Researcher: The target is the blue light sensor protein from Sphingomonadales.

Target sequence: MFISLIYVSHSLIAREAQEAEIDSIVTGSVERNARLGVRGALLFTEQHFAQLLEGPETAVEEVMERIIEDPRHDQITIIERKPIDGYRFPDWSIVYWGNASYMDRKIATVLHKQDALNQAGQTAQLYELIQRMAQGSHDRDAPIGRPSTK

Starting minibinder sequence: MSEREKLIDRLEFLIAVLGNEIGKIRKALRKVEERGKITEKTYKFLVASLEYSSELYREIKEIIKKLQ

Predicted structure:
Amino acid sequence: MFISLIYVSHSLIAREAQEAEIDSIVTGSVERNARLGVRGALLFTEQHFAQLLEGPETAVEEVMERIIEDPRHDQITIIERKPIDGYRFPDWSIVYWGNASYMDRKIATVLHKQDALNQAGQTAQLYELIQRMAQGSHDRDAPIGRPSTK
Amino acid sequence: MSEREKLIDRLEFLIAVLGNEIGKIRKALRKVEERGKITEKTYKFLVASLEYSSELYREIKEIIKKLQ
């Protein structure tokens, strides 16, 4: 059975360590997730993570166990877990690494249930954001990295 | 949310996606400059990313029309 799982979390990575730690997460995740048949997308906003994982249920659960144990974040909240008919993403990749206030607000709203009366709508909007970010091509020769700080 | 508030939120959404796509284009072009050449994969990526960026730009214009 294939499932889709979305979680959000609070990053514990110090600002000066972000480039190295995010590069480490992405490198390890690309290799591991390809091996396990897990696809999806990661968003990082300097303060929060959001990630969609899809694949065979046991594979997604194995990846999620490692994510839960990772000390680089906390407040890990699964906001959606549902069966799917098959893959919707072509691979696993990081699709956003930036500090735009809009992006951070969208994740924070879901994580802290700041719009409790419309939590389902906020979750659906986050899914669409992930999907639209992933819809753009990604060049394996020029992966997403930290945006310019100017 | 009012209809106007929904449209403003949609604009912010599309601007975030477009900005991210432009960033991908910029990084790919920096790699081409560093290498002094362009691979077939990078060329196809740039064409697709520009096409997607154009689509996002058109979506933004449509939202602006609804606000006027």

Modeller: All structures and binding effects here are computational predictions, with no experimental measurements behind them.

Researcher: What does Asn20→Lys do in the binder's first helix?

Modeller: The mutant ranks far lower than the starting design. Binder Asn20 hydrogen-bonds to the backbone of target Val95 and rests against target Tyr96 and Met133. With lysine, no reliable binding arrangement emerges. A longer, charged side chain probably fits poorly among these largely nonpolar neighbours. The starting design remains the parent sequence.

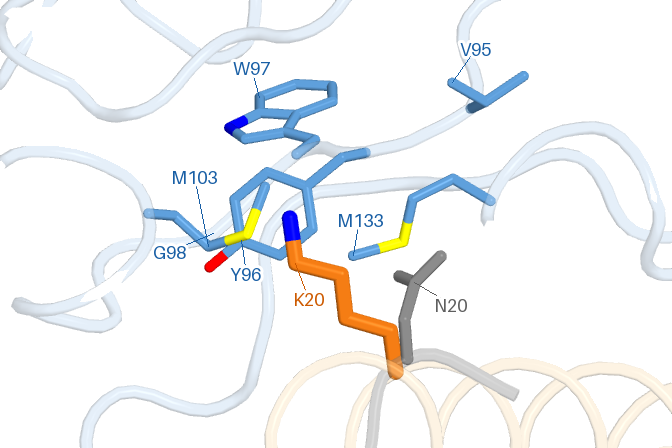
Asn20→Lys overlaid on the earlier pose, with the old side chain gray, the new one orange, and target residues including Val95, Tyr96 and Met133 blue. Each close-up shows one of several predicted models, with close polar atoms joined by dashes; the text follows the consensus of the predictions, so the two can differ.

Researcher: How about Glu12→Lys/Phe13→Trp/Glu21→Asp, on the same helix?

Modeller: That is a large predicted loss. In the parent sequence, Glu12 forms a salt bridge with target Arg105, Phe13 lies against target Tyr102, Glu128, Leu129 and Arg132, and Glu21 only grazes the target. The mutant cannot be placed with confidence. Charge repulsion or tryptophan's bulk could be responsible, but their effects are not separated.

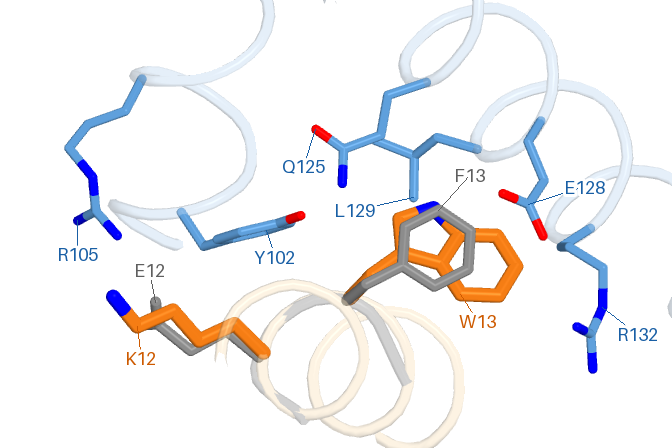
Glu12→Lys/Phe13→Trp overlaid on the earlier pose, near target Tyr102, Arg105, Leu129 and Arg132.

Researcher: And Phe13→Met/Ala16→Phe/Lys41→Asn?

Modeller: This mutant ranks higher and becomes the parent sequence. Binder Ala16 touches only target Met103, whereas phenylalanine also reaches Tyr96, Ala100, Tyr102 and Met133, a hydrophobic patch suited to an aromatic ring. Binder Met13 retains contact with target Glu128, Leu129 and Arg132. On the binder's second helix, Asn41 removes a positive charge beside target Arg140 and hydrogen-bonds to target Asp141. Any of these may contribute, and together they apparently outweigh lost interactions such as binder Asn20's bond to the target backbone.

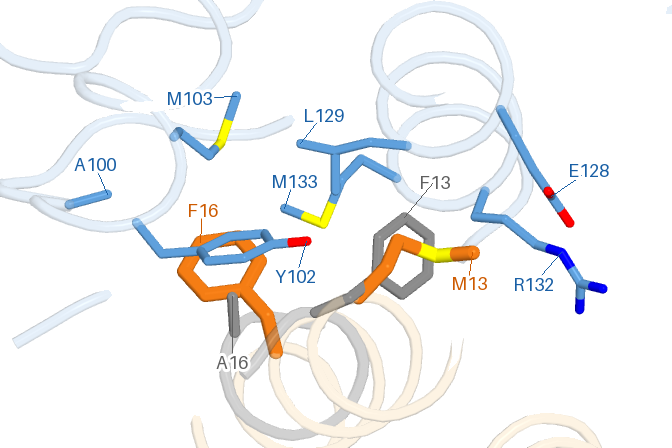
Phe13→Met/Ala16→Phe among target residues including Tyr102, Met103, Leu129 and Met133.

Researcher: What happens with Phe45→Leu, in the second helix?

Modeller: It is predicted to be strongly deleterious. Binder Phe45 lies across the target loop at Ser137, His138 and Asp139. Leucine loses Ser137, and binder Asn41 and Thr42 also lose some packing against that loop. This suggests that the broad, flat ring supplies something hydrophobicity alone does not.

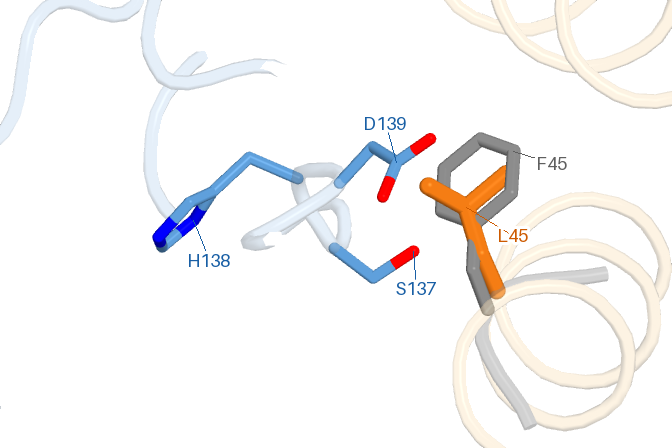
Phe45→Leu beside target Ser137, His138 and Asp139.

Researcher: How does Phe16→Asp fare?

Modeller: It ranks lower than the parent sequence. Aspartate still touches target Ala100 and hydrogen-bonds to the backbone of target Tyr102, but gives up the ring's remaining packing. Polar contacts gained elsewhere apparently cannot make up for uncovering the hydrophobic patch and placing a charge beside it.

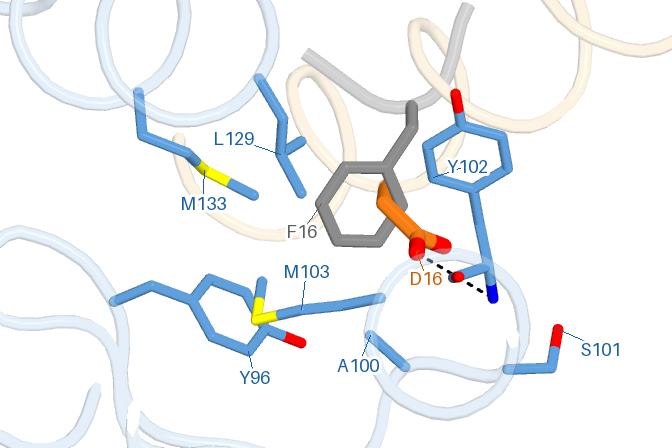
Phe16→Asp with target residues including Tyr96, Ala100, Tyr102 and Met103.

Researcher: What about Met1→Ile, at the binder's N terminus?

Modeller: The replacement is predicted to be neutral and is not kept. Neither side chain makes a lasting contact with the target, so the interface probably has little to gain or lose.

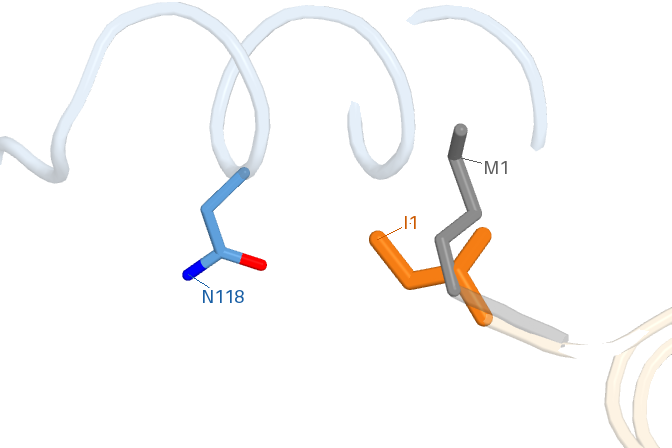
Met1→Ile shown with target Asn118.

Researcher: And Glu59→Ile, in the second helix?

Modeller: The result is a large predicted loss. Binder Glu59 forms a salt bridge with target Arg132. Isoleucine cannot pair with that charge, and the mutant has no dependable docking position. Since this is the only replacement, the acidic partner for the arginine appears important.

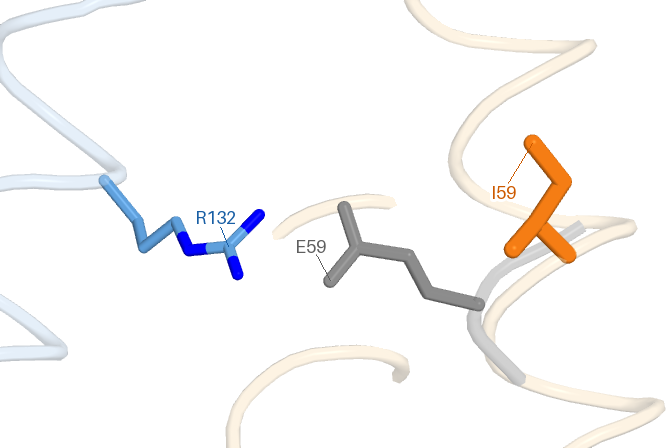
Glu59→Ile overlaid on the earlier pose, beside target Arg132.

Researcher: Where does Asn41→His rank?

Modeller: About level with the parent sequence, which stays in place. Binder Asn41 contacts target Arg140 and hydrogen-bonds to target Asp141, while histidine only brushes the loop at Asp139 and Asp141. The asparagine's particular contacts therefore seem dispensable.

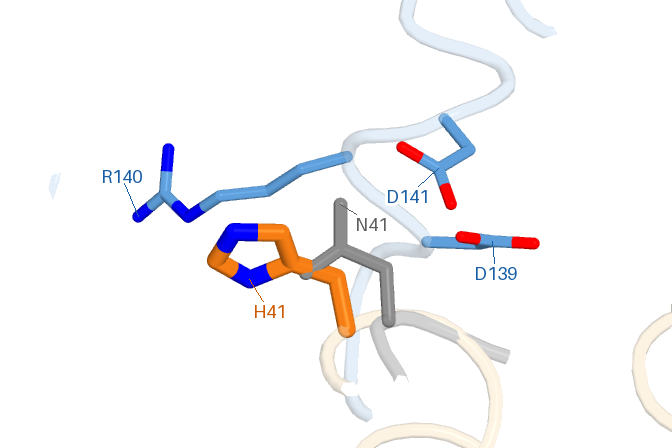
Asn41→His beside target Asp139, Arg140 and Asp141.

Researcher: What comes of Leu14→Asp/Thr39→Gln?

Modeller: The pair ranks far lower. Binder Leu14 only skims target Arg132; aspartate forms a salt bridge there, but the bridge from binder Glu59 disappears. In the binder's connecting loop, Gln39 loses threonine's hydrogen bond to target Asp141. Either replacement could be at fault, and the new salt bridge may simply displace the existing one.

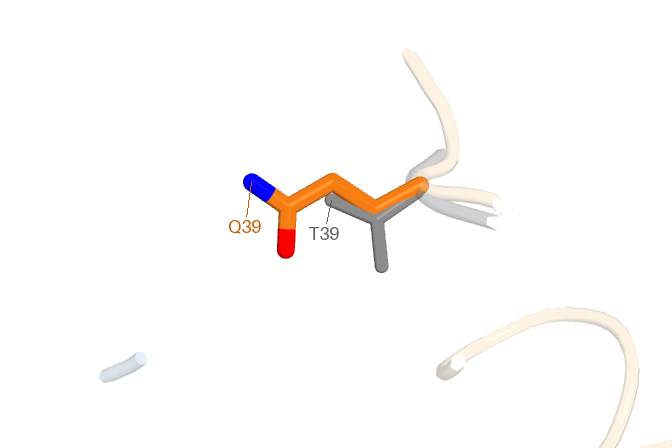
Thr39→Gln with the old binder overlaid on the new pose and no target residue near enough to draw.

Researcher: How about Leu14→Val/Phe16→Tyr/Phe45→Leu?

Modeller: This combination is predicted to be strongly deleterious. Binder Val14, like leucine, hardly reaches target Arg132. Binder Tyr16 loses target Tyr96 and Met133, and binder Leu45 keeps only target Ser137. Phe45→Leu is already a large predicted loss alone, so the other replacements cannot be judged from this mutant.

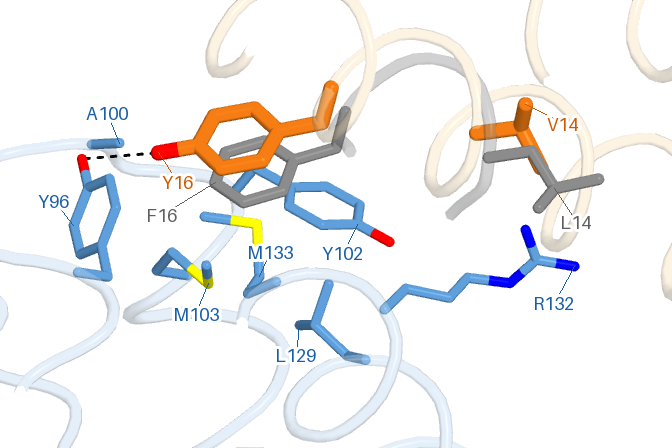
Leu14→Val/Phe16→Tyr with target residues including Tyr96, Tyr102, Arg132 and Met133.

Researcher: What does Thr42→Val do?

Modeller: It leaves the ranking essentially unchanged and is not carried forward. Valine has threonine's shape without its hydroxyl, and loses the hydrogen bond and packing with target Asp139. Some other loop contacts go too, while binder Phe45 gains target Ala142 and Pro143, which may compensate.

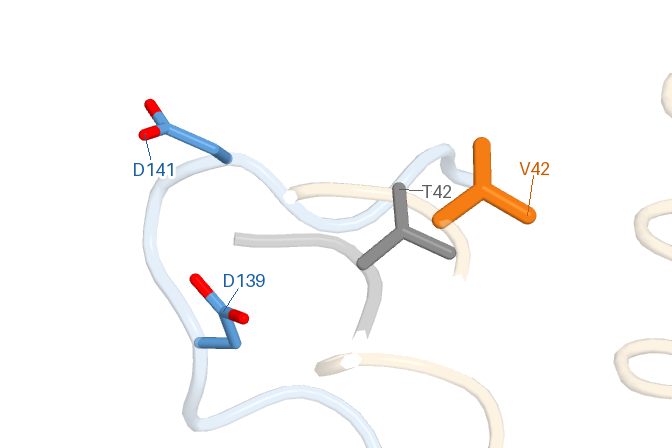
Thr42→Val near target Asp139 and Asp141.

Researcher: And Leu56→Tyr/Glu59→Arg, both in the second helix?

Modeller: Together they give a large predicted loss. Binder Leu56 makes only a glancing contact with target Arg132, while binder Glu59 pairs with its charge. The mutant's placement is uncertain. Turning that attraction into repulsion is a plausible cause, consistent with Glu59→Ile, though the tyrosine may contribute.

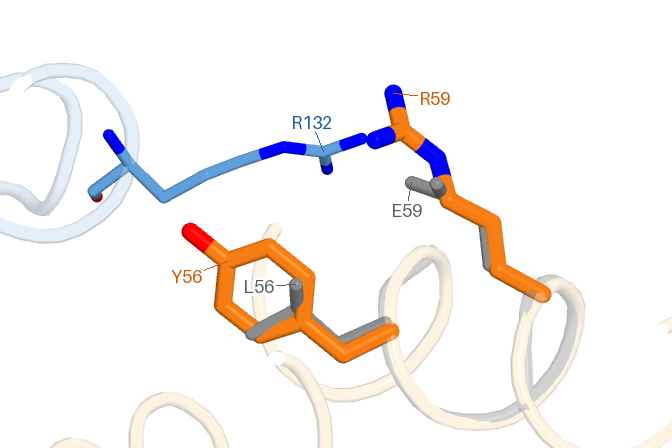
Leu56→Tyr/Glu59→Arg overlaid on the earlier pose, near target Arg132.

Researcher: What is the effect of Asn41→Tyr?

Modeller: It is predicted to be neutral, so asparagine stays. Tyrosine leans against target Arg140 without the hydrogen bond to target Asp141. As with histidine, this suggests that binder position 41 accepts quite different side chains.

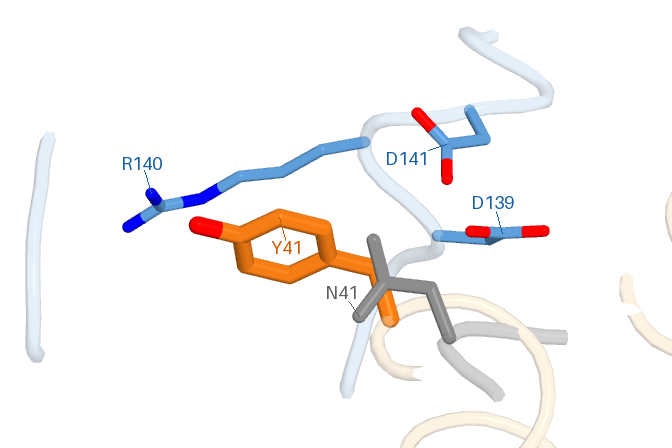
Asn41→Tyr beside target Asp139, Arg140 and Asp141.

Researcher: How does Asp9→Asn, in the first helix, compare?

Modeller: It ranks higher and joins the parent sequence. Binder Asp9 only grazes target Tyr102 and Gln125, and asparagine just brushes the latter. The replacement removes a negative charge with little change in size, but the contacts do not explain the gain.

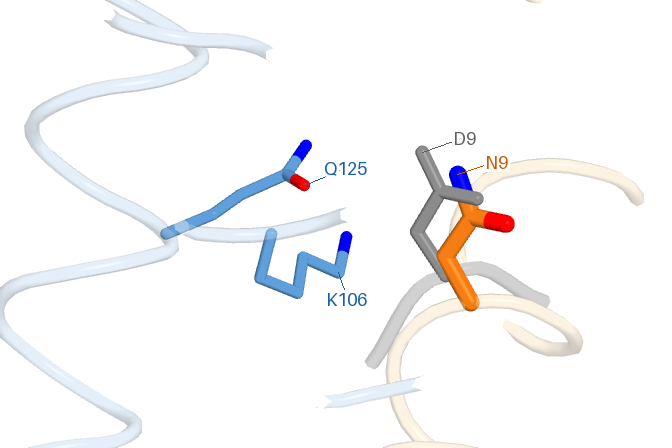
Asp9→Asn near target Lys106 and Gln125.

Researcher: What about its neighbour, Arg10→Tyr?

Modeller: That mutant ranks far lower. Binder Arg10 forms a salt bridge with target Glu128, despite lying near the positive target Arg132. With tyrosine, no convincing complex is predicted. Losing the charge pair probably costs more than relieving the repulsion returns.

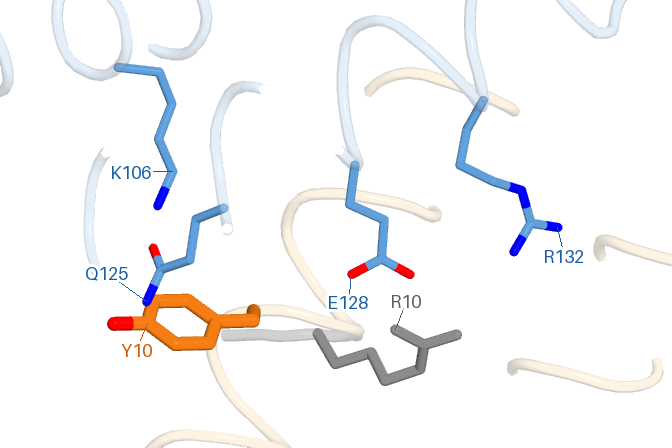
Arg10→Tyr overlaid on the earlier pose, with target Lys106, Gln125, Glu128 and Arg132.

Researcher: And Arg10→Lys/Lys31→Arg?

Modeller: This is a predicted gain, and both replacements enter the parent sequence. Binder Lys10 preserves the salt bridge to target Glu128 and adds packing against it. Farther along the first helix, Lys31 has no persistent contact, whereas Arg31 forms a salt bridge with target Asp139 and touches target Ala142. Arginine's longer reach may suit that loop, although neither replacement can be credited alone.

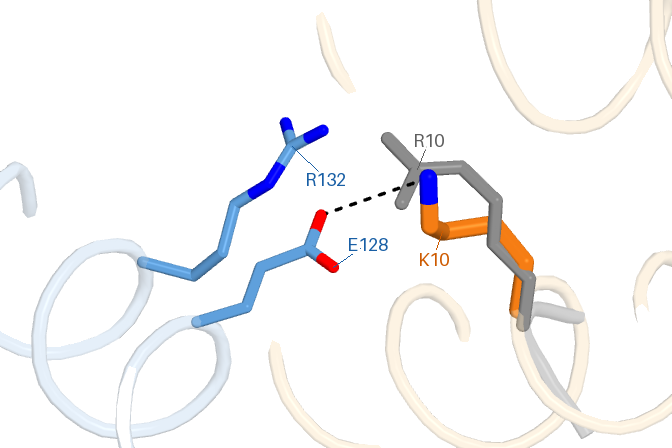
Arg10→Lys beside target Glu128 and Arg132.

Researcher: What happens with Glu12→Trp/Phe45→Asn?

Modeller: It is predicted to be strongly deleterious. Binder Glu12 rests against target Tyr102, and binder Phe45 covers target Ser137 through Asp139. Neither new side chain holds a contact, and the binder shifts on the target. Losing the ring at position 45 is a likely contributor, given the leucine result.

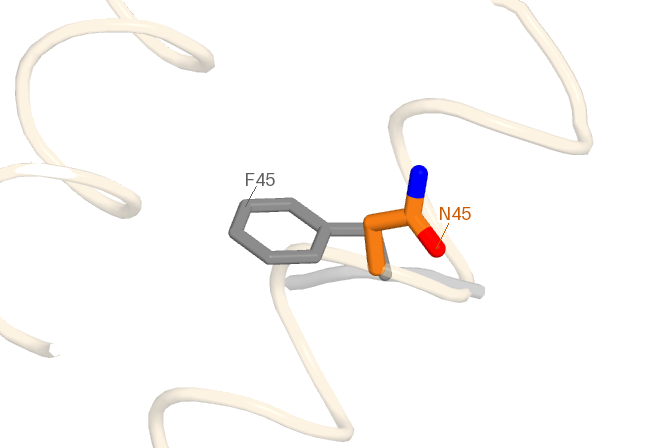
Phe45→Asn with the old binder overlaid on the new pose and no target residue within drawing range.

Researcher: How does Met13→Phe/Lys27→Glu fare?

Modeller: It ranks far below the parent sequence. Binder Met13 fits against target Gln125, Glu128 and Leu129, and binder Lys27 hydrogen-bonds to the backbone of target Arg146. The mutant finds no reliable position. Glutamate cannot donate lysine's hydrogen bond, and phenylalanine is accommodated in the starting design, which casts suspicion on position 27 without isolating it.

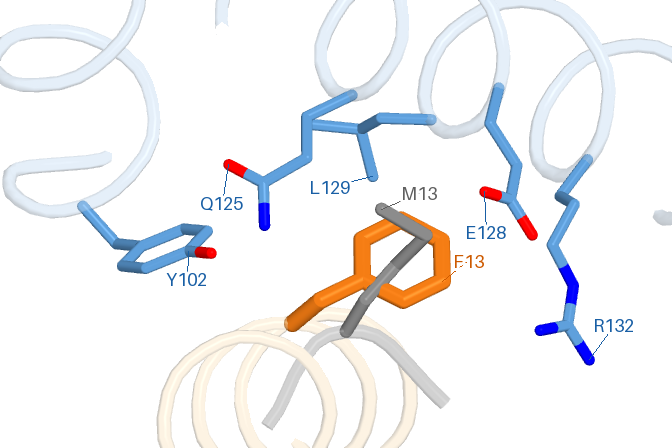
Met13→Phe with target Tyr102, Gln125, Glu128, Leu129 and Arg132.

Researcher: What about Asn20→Tyr/Tyr52→Lys/Glu59→Lys?

Modeller: The outcome is a large predicted loss. In the parent sequence, Asn20 touches target Met133, Tyr52 hydrogen-bonds to the backbone of target Arg132 and lies against target Gln135 and Gly136, and Glu59 pairs with that same arginine. The mutant's binding geometry is unresolved. Lysines near the arginine would plausibly be repelled, and added bulk at binder position 20 may also interfere.

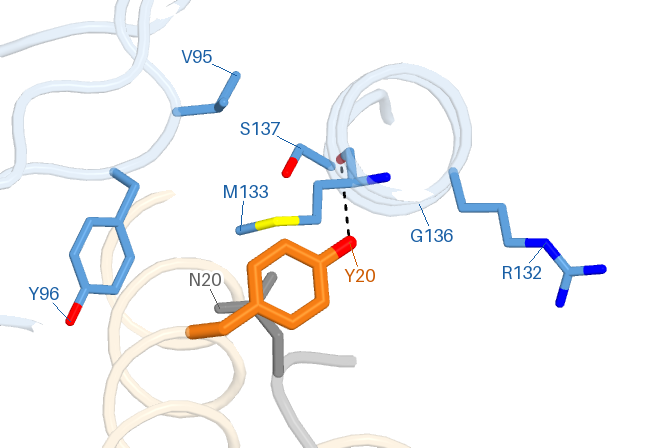
Asn20→Tyr with target residues including Val95, Tyr96, Arg132 and Met133.

Researcher: Which design ranks highest overall?

Modeller: The one carrying Asp9→Asn/Arg10→Lys/Phe13→Met/Ala16→Phe/Lys31→Arg/Lys41→Asn. It ranks far higher than the starting design, and its interface is predicted with confidence.

Its sequence is: MSEREKLINKLEMLIFVLGNEIGKIRKALRRVEERGKITENTYKFLVASLEYSSELYREIKEIIKKLQ

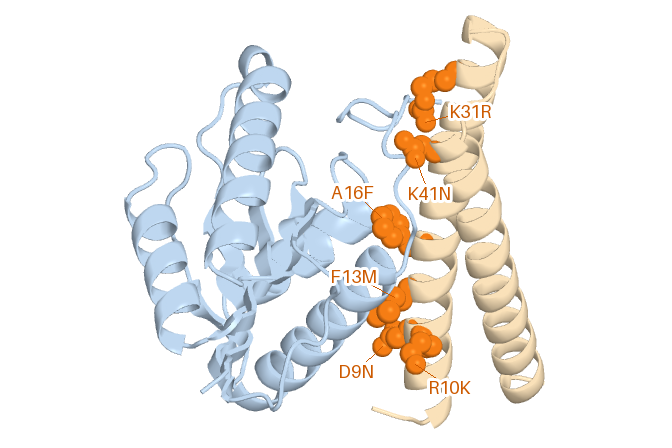
The whole final complex, with the target pale blue, the binder pale orange, and side chains that differ from the start as orange spheres.

Researcher: What does this target want from a binder?

Modeller: The predictions favor phenylalanine at binder position 16, covering the target's hydrophobic patch around Tyr96, Tyr102, Met103 and Met133, and at position 45, across the target loop from Ser137 to Asp139. They also favor complementary charges: a positive residue at binder position 10 for target Glu128, and glutamate at 59 for target Arg132.

Binder Met13 against target Leu129 and binder Arg31 beside target Asp139 belong to favored combinations, without separate evidence for either. Binder Asn9 is preferred to aspartate for unclear reasons. Binder Lys24, Lys27 and Tyr52 supply hydrogen bonds to the target backbone, though their individual value is untested. Binder positions 1, 41 and 42 tolerate the single replacements tried.

In the binder, the predictions argue against aspartate at 16, lysine in place of the compact Asn20, trading the ring at 45 for a smaller side chain, and removing the charges at 10 or 59.